# Editing a nanobody against a bacterial DinB family protein

The starting design is a 118-residue nanobody that sits across a loop and neighbouring helices of a bacterial DinB family protein.

Target: MPESTFVNGDAMKLSTENTVAQHFETTLLRLLEETFENVQGAFLDKGTSLLQTLASLSSEQASVPVSESGASIAGHVEHTRFYLAVLLDAAHGKLTGTIDWEQSWQVKTVTPEKWTALQAALRETYQQVLTLVKTEGNWEDEEHVGDTMAILAHTAYHLGAIRMALAVVR

Starting nanobody: QVQLVETGGGLVQPGGSLKLSCAASGSSLSLYYTGWYRQAPGKQRELVATMQRGGSTNSEDSVKGRFTISRDNAKNTVYLQMNSLKPEDTAVYYCNAFDPRYPSLDYWGQGTQVTVSS

The predicted pose of the binder on its target:
Amino acid sequence: MPESTFVNGDAMKLSTENTVAQHFETTLLRLLEETFENVQGAFLDKGTSLLQTLASLSSEQASVPVSESGASIAGHVEHTRFYLAVLLDAAHGKLTGTIDWEQSWQVKTVTPEKWTALQAALRETYQQVLTLVKTEGNWEDEEHVGDTMAILAHTAYHLGAIRMALAVVR
Amino acid sequence: QVQLVETGGGLVQPGGSLKLSCAASGSSLSLYYTGWYRQAPGKQRELVATMQRGGSTNSEDSVKGRFTISRDNAKNTVYLQMNSLKPEDTAVYYCNAFDPRYPSLDYWGQGTQVTVSS
Repeated sequence: MPESTFVNGDAMKLSTENTVAQHFETTLLRLLEETFENVQGAFLDKGTSLLQTLASLSSEQASVPVSESGASIAGHVEHTRFYLAVLLDAAHGKLTGTIDWEQSWQVKTVTPEKWTALQAALRETYQQVLTLVKTEGNWEDEEHVGDTMAILAHTAYHLGAIRMALAVVR
Repeated sequence: QVQLVETGGGLVQPGGSLKLSCAASGSSLSLYYTGWYRQAPGKQRELVATMQRGGSTNSEDSVKGRFTISRDNAKNTVYLQMNSLKPEDTAVYYCNAFDPRYPSLDYWGQGTQVTVSS
């Protein structure tokens, strides 16, 4: 009787009609979660996701110049957030012209209050990416596949840079 | 590497029309956001019209209803049809193609002069 209200055929039909897209989305979501939030063991050690890494840093540590260009960890975080926001704008038809990538690097130092706000802004933007993937993703569309893969790769790159910088700031 | 070459500029009287062309080589323009910008002497470059990869277009308020961006994928060319031209439209017009996923993929043409004068 409960099975008559849930059509197993529809679930199976959806699975067989687009298995590659389903595998892509499931894998993408797992890697995004690992990169930003909760380590799954695919490529990160326990406790080394982006948000976990940032939560362990003071605003003073996040403000130390750590590269030849003078970028700080806080600068990398804002640049990462900015990149996500640009691609979210693109996905929602709000991107109207070329992007001033120099603007993404304007954060140099942060107060404790600004550091907290920046981490919250990153988390909010990440949640918007998750919502986009879950509710709007079309995995036969090159733009959707490419944009979400670019988000994952770009974030993982900057996480790597940030984690190397820990040797300097701790 | 994408190369962009603008043509079709020139001298035109107020109220006249011009059609600018931007021919691309090195990659298909359908893979990029494309647009037209202009820069008048002593002023900052400003956006005129854009087209998303999927073909959706937008124009700035100052030219809306007078300028239309379009693309011919077979010729790998983006156009700017300019009608009801005014002296304040006088500028160098630049074609641009970019991909928001890749900051380094932001290409500009050399520009073409449009002069609206009686």

Numbering runs sequentially along each chain, and residues belong to the binder unless marked as the target's. Tyr33, Tyr37, Thr50, Phe98 and Trp108 line the target's Leu95–Ile99 loop, while Arg53 and Arg101 reach acidic residues on its helices. All structures and binding effects here are computed, and none is measured.

Each trial edits the reference, meaning the best design so far.

## Trial 1

Gln52 in CDR2 grazes target Gly93 and Leu95, and Pro103 in CDR3 rests on target Trp101. Would ordering p.Gln52Ser/p.Pro103Glu give me a better binder?

Yes, it is predicted to be better and becomes the reference. Ser52 makes no lasting contact, while Glu103 keeps the packing and hydrogen-bonds to target His79 and His154. These bonds may help, though neither edit is tested alone.

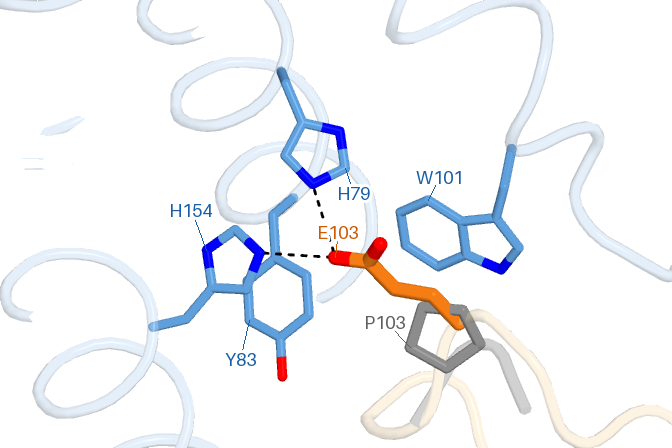
Here p.Pro103Glu appears with the old side chain gray, the new one orange, and target His79, Tyr83, Trp101 and His154 blue. These views use one predicted model apiece and draw its polar contacts as dashes; the text counts only contacts that most of the models share.

## Trial 2

Tyr33 in CDR1 lies against target Leu95, and Asn58 in CDR2 against target Thr96. What happens to binding with p.Tyr33Thr/p.Asn58Phe?

Predicted binding goes down. Phe58 keeps its neighbour, but Thr33 hardly reaches the leucine, suggesting that a short side chain cannot replace the ring's hydrophobic contact.

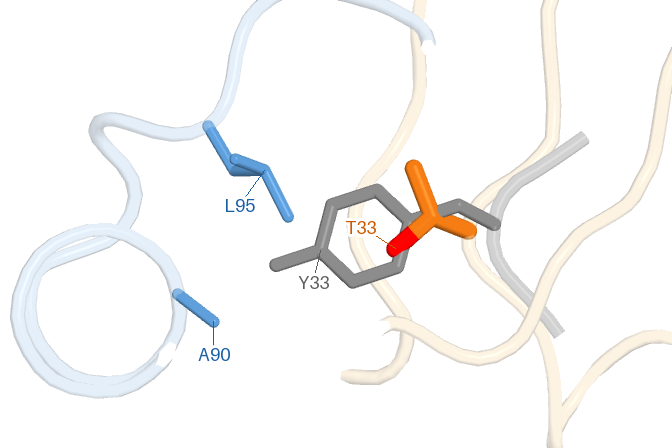
The p.Tyr33Thr edit is shown with target Ala90 and Leu95.

## Trial 3

Thr50 in CDR2 contacts target Thr96 and hydrogen-bonds to its backbone, while Asn96 and Asp106 in CDR3 brush target Thr98. Can you tell whether p.Thr50Ser/p.Asn96Gly/p.Asp106Ala damages the interface?

Yes, modelled binding suffers greatly. Ser50 bonds to the backbone of target Gly93, and Gly96 and Ala106 make no stable contact. Tyr33 gains a backbone bond to target Leu95, but Tyr37 loses its bond to target Thr98, and Phe98 leaves target Thr98 and Ile99. The binder appears to slip along the loop.

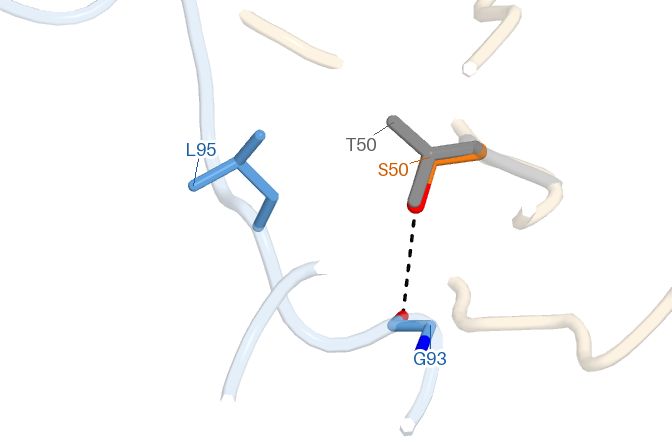
The p.Thr50Ser edit is shown with target Gly93 and Leu95, the old binder overlaid on the new pose.

## Trial 4

Arg101 in CDR3 forms salt bridges with target Glu142 and Asp147, nestles against target Leu87, Gly146 and Ala150, and bonds through its backbone to target Tyr83. Asp106 skims target Thr98. Does p.Arg101Ile/p.Asp106Leu hurt binding?

Yes, it is predicted to hurt badly. The binder cannot be reliably placed, so the new contacts are unknown. Isoleucine probably fails to satisfy the acidic patch.

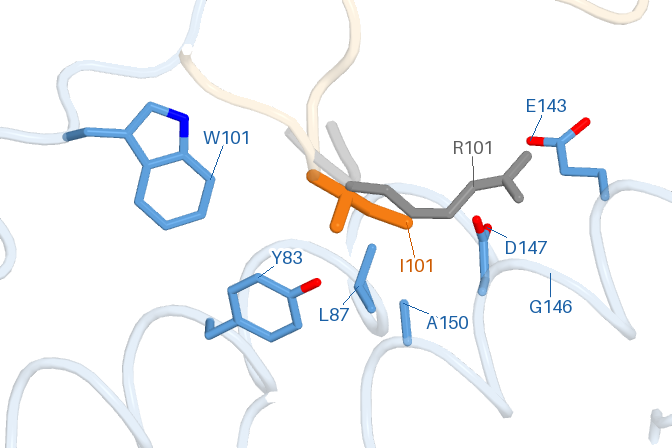
The p.Arg101Ile edit is shown with target Tyr83, Leu87, Glu143 and Asp147.

## Trial 5

Tyr33 covers target Leu95, and Tyr102 in CDR3 lightly touches target Trp101. Would ordering p.Tyr33Gly/p.Tyr102Asn give me a better binder?

No, a much worse one is predicted. Gly33 loses the contact, Asn102 remains marginal, and Asp106 settles against target Thr98. Uncovering the leucine is the likelier cost.

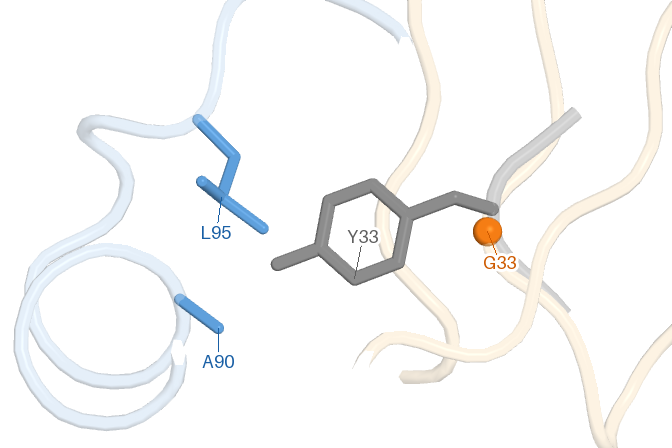
The p.Tyr33Gly edit is shown with target Ala90 and Leu95.

## Trial 6

Tyr33 and Asn58 rest on target Leu95 and Thr96, respectively. What happens to binding with p.Tyr33Trp/p.Asn58His?

It is expected to fall. Trp33 reaches target Ala90 as well as Leu95, and His58 stays against target Thr96, so the contacts do not explain the decline.

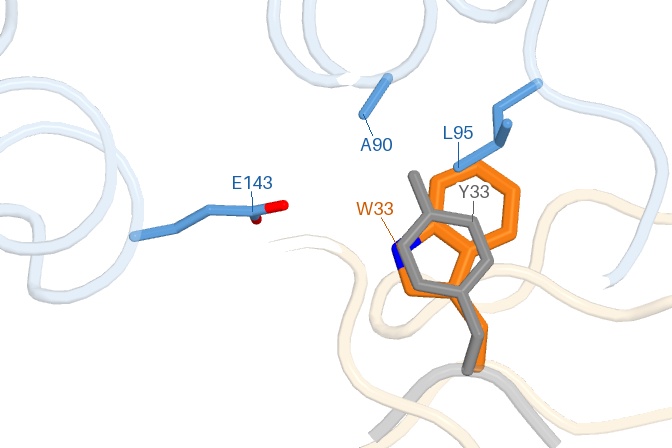
The p.Tyr33Trp edit is shown with target Ala90, Leu95 and Glu143.

## Trial 7

Arg101 pairs with target Glu142 and Asp147, while Asp106 grazes target Thr98. Can you tell whether p.Arg101Asn/p.Asp106Asn damages the interface?

Yes, predicted binding suffers severely, and no dependable arrangement emerges. Asparagine is polar but short and neutral, which suggests that position 101 needs arginine's reach or charge.

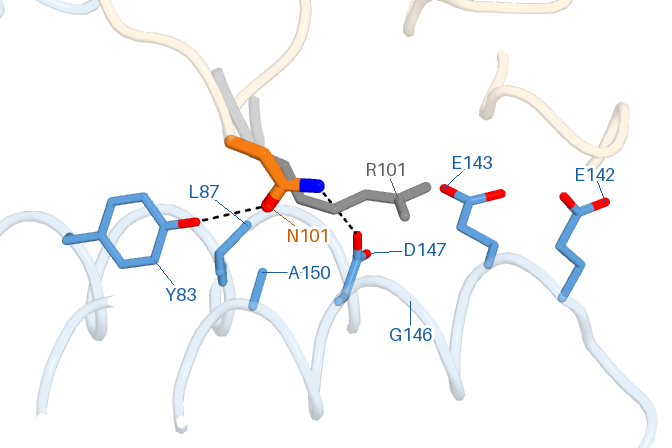
The p.Arg101Asn edit is shown with target Tyr83, Glu142, Glu143 and Asp147.

## Trial 8

Pro100 in CDR3 sits against target Leu87 and Leu95. Glu103 contacts target Trp101 and bonds to target His79 and His154. Does p.Pro100Asp/p.Glu103Gln hurt binding?

Yes, computed binding is far worse, and the binder's placement is uncertain. A carboxylate between leucines is probably costly, though losing proline's rigidity or the charge at 103 may also matter.

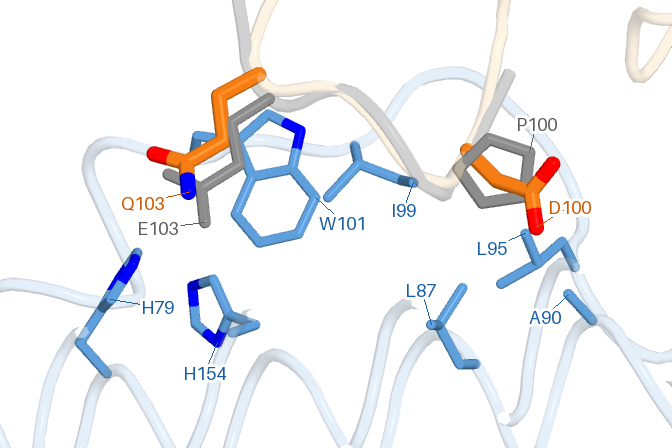
The p.Pro100Asp/p.Glu103Gln edits are shown with target His79, Leu87, Leu95, Trp101 and His154.

## Trial 9

Thr50 bonds to the backbone of target Thr96, and Pro100 meets target Leu87 and Leu95. Would ordering p.Thr50Arg/p.Pro100Tyr give me a better binder?

No, it is predicted to be far worse. Arg50 still touches the threonine but loses the bond. Tyr100 keeps the leucines, adds target Val86 and Ala90, and hydrogen-bonds to target Glu143 and Asp147. The lost bond, or crowding by the larger side chains, may outweigh these additions.

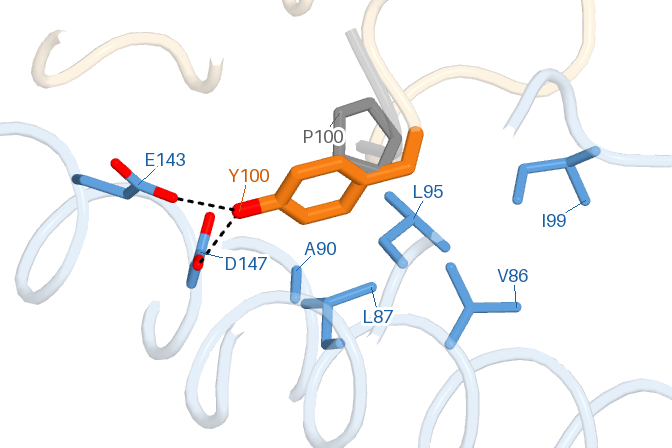
The p.Pro100Tyr edit is shown with target Val86, Leu87, Ala90, Leu95, Glu143 and Asp147.

## Trial 10

Arg53 in CDR2 forms salt bridges with target Glu143 and Asp147, as Arg101 does with target Glu142 and Asp147. Asn58 meets target Thr96. What happens to binding with p.Arg53His/p.Asn58Arg/p.Arg101Tyr?

Predicted binding drops sharply, leaving no trustworthy model of the complex. The acidic patch loses both arginines, and a new one at 58 is probably too distant to compensate.

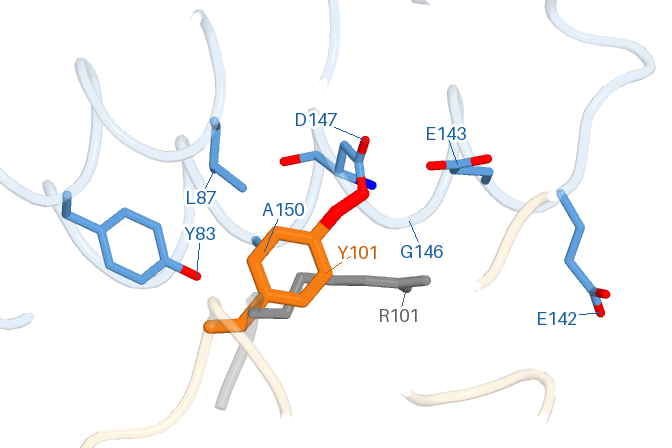
The p.Arg101Tyr edit is shown with target Tyr83, Glu142, Glu143 and Asp147.

## Trial 11

Thr50 bonds to the backbone of target Thr96, Asp99 in CDR3 has no regular partner, and Asp106 brushes target Thr98. Can you tell whether p.Thr50Glu/p.Asp99Ser/p.Asp106Asn damages the interface?

No, binding is predicted to benefit, and this becomes the reference. Glu50 lies against target Thr96, hydrogen-bonding to it and to the backbone of target Gly97. Arg101 gains a bond to the backbone of target Glu143, while Ser99 and Asn106 add no contacts. Glutamate's reach may suit the loop, and removing aspartates may ease repulsion from the acidic patch.

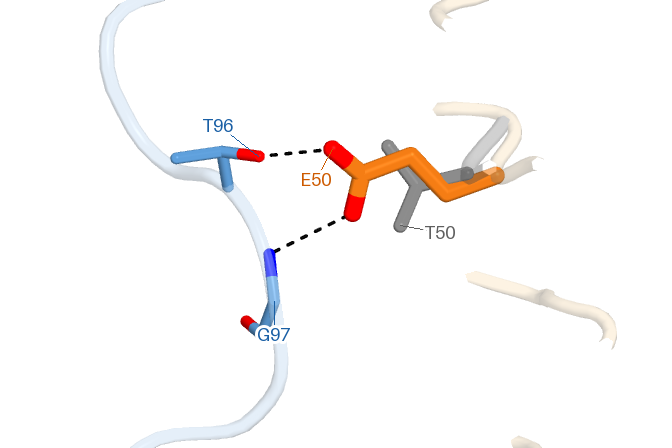
The p.Thr50Glu edit is shown with target Thr96 and Gly97.

## Trial 12

Asn96 grazes target Thr98, and Tyr102 skims target Tyr83 and Trp101. Glu103 rests on target Trp101, without its histidine bonds in this reference. Does p.Asn96Asp/p.Tyr102Arg/p.Glu103Tyr hurt binding?

Yes, the predicted loss is large. The binder has no convincing placement, so contacts cannot identify the cause, though tyrosine may be too bulky at 103.

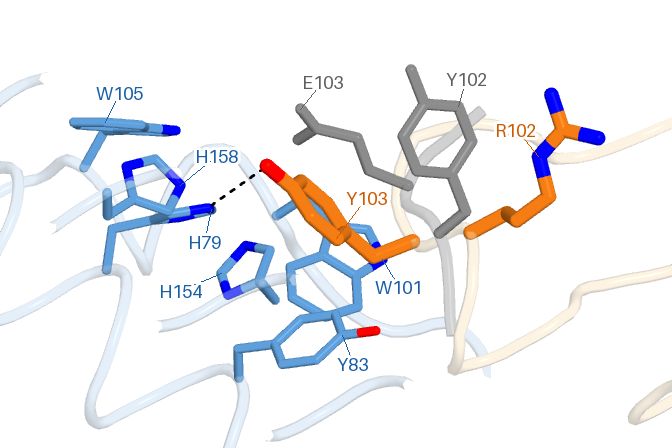
The p.Tyr102Arg/p.Glu103Tyr edits are shown with target His79, Tyr83, Trp101 and His154.

## Trial 13

Asn58 now only brushes target Thr96, as Tyr102 does target Tyr83 and Trp101. Would ordering p.Asn58Thr/p.Tyr102Asn give me a better binder?

Yes, a better binder is predicted, and it becomes the reference. Thr58 remains marginal, Asn102 makes no lasting contact, and Glu50 loses its bond to target Thr96, so contacts leave the gain unexplained. Asn102 being acceptable here points to Gly33 as the problem in trial 5.

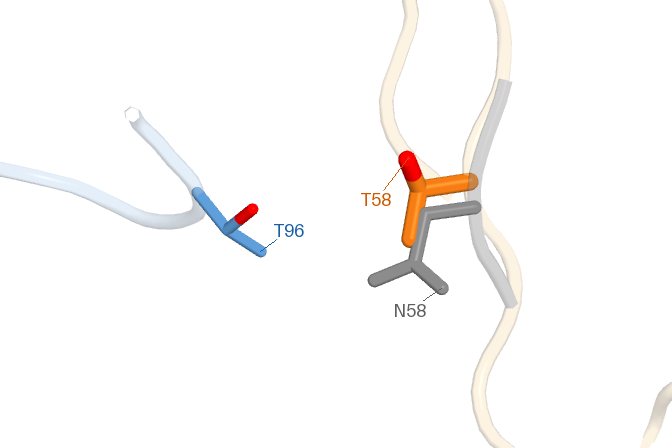
The p.Asn58Thr edit is shown with target Thr96.

## Trial 14

Glu50 contacts target Thr96 and bonds to the backbone of target Gly97, while Glu103 lies on target Trp101. What happens to binding with p.Glu50Thr/p.Glu103Pro, which restores their starting residues?

Modelled binding falls steeply. Thr50 only grazes target Leu95 and Thr96, while Pro103 keeps the tryptophan contact. At least one glutamate evidently matters, perhaps Glu50 through its backbone bond.

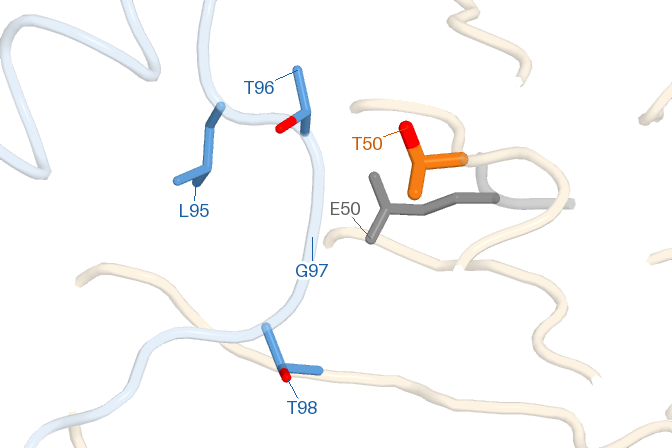
The p.Glu50Thr edit is shown with target Leu95, Thr96, Gly97 and Thr98.

## Trial 15

Neither Thr34 in CDR1 nor Ser104 in CDR3 consistently touches the target. Can you tell whether p.Thr34Ser/p.Ser104Asp damages the interface?

No, predicted binding holds about level, and the reference is unchanged. Neither new residue engages the target, which probably explains the tolerance.

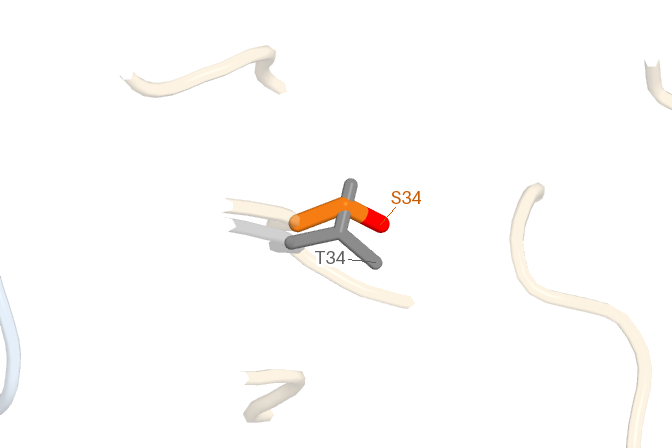
The p.Thr34Ser edit is shown with no target residue near enough to draw.

## What this target wants

The best design comes from trial 13 and is predicted to bind far better than the start. It carries p.Thr50Glu/p.Gln52Ser/p.Asn58Thr/p.Asp99Ser/p.Tyr102Asn/p.Pro103Glu/p.Asp106Asn.

Final nanobody: QVQLVETGGGLVQPGGSLKLSCAASGSSLSLYYTGWYRQAPGKQRELVAEMSRGGSTTSEDSVKGRFTISRDNAKNTVYLQMNSLKPEDTAVYYCNAFSPRNESLNYWGQGTQVTVSS

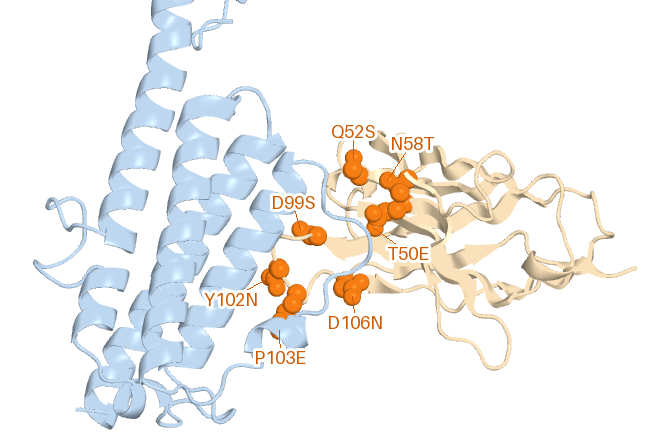
The final complex shows the target in pale blue, the binder in pale orange, and side chains changed from the start as orange spheres.

The predictions favor long, positive side chains, Arg53 and Arg101, facing target Glu142, Glu143 and Asp147. They favor the ring of Tyr33 on target Leu95 and compact, nonpolar Pro100 against target Leu87 and Leu95. They also favor glutamates at 50 and 103, meeting the backbone of target Gly97 and the side of target Trp101, respectively. Phe98 and framework residues Tyr37 and Trp108 hold the target loop but are never varied.

The predictions disfavor designs that replace Arg101, shrink Tyr33, put charge or bulk at 100, or revert both glutamates. Extra contacts alone do not assure better predicted binding. Because every trial combines edits, each single-position preference remains an inference.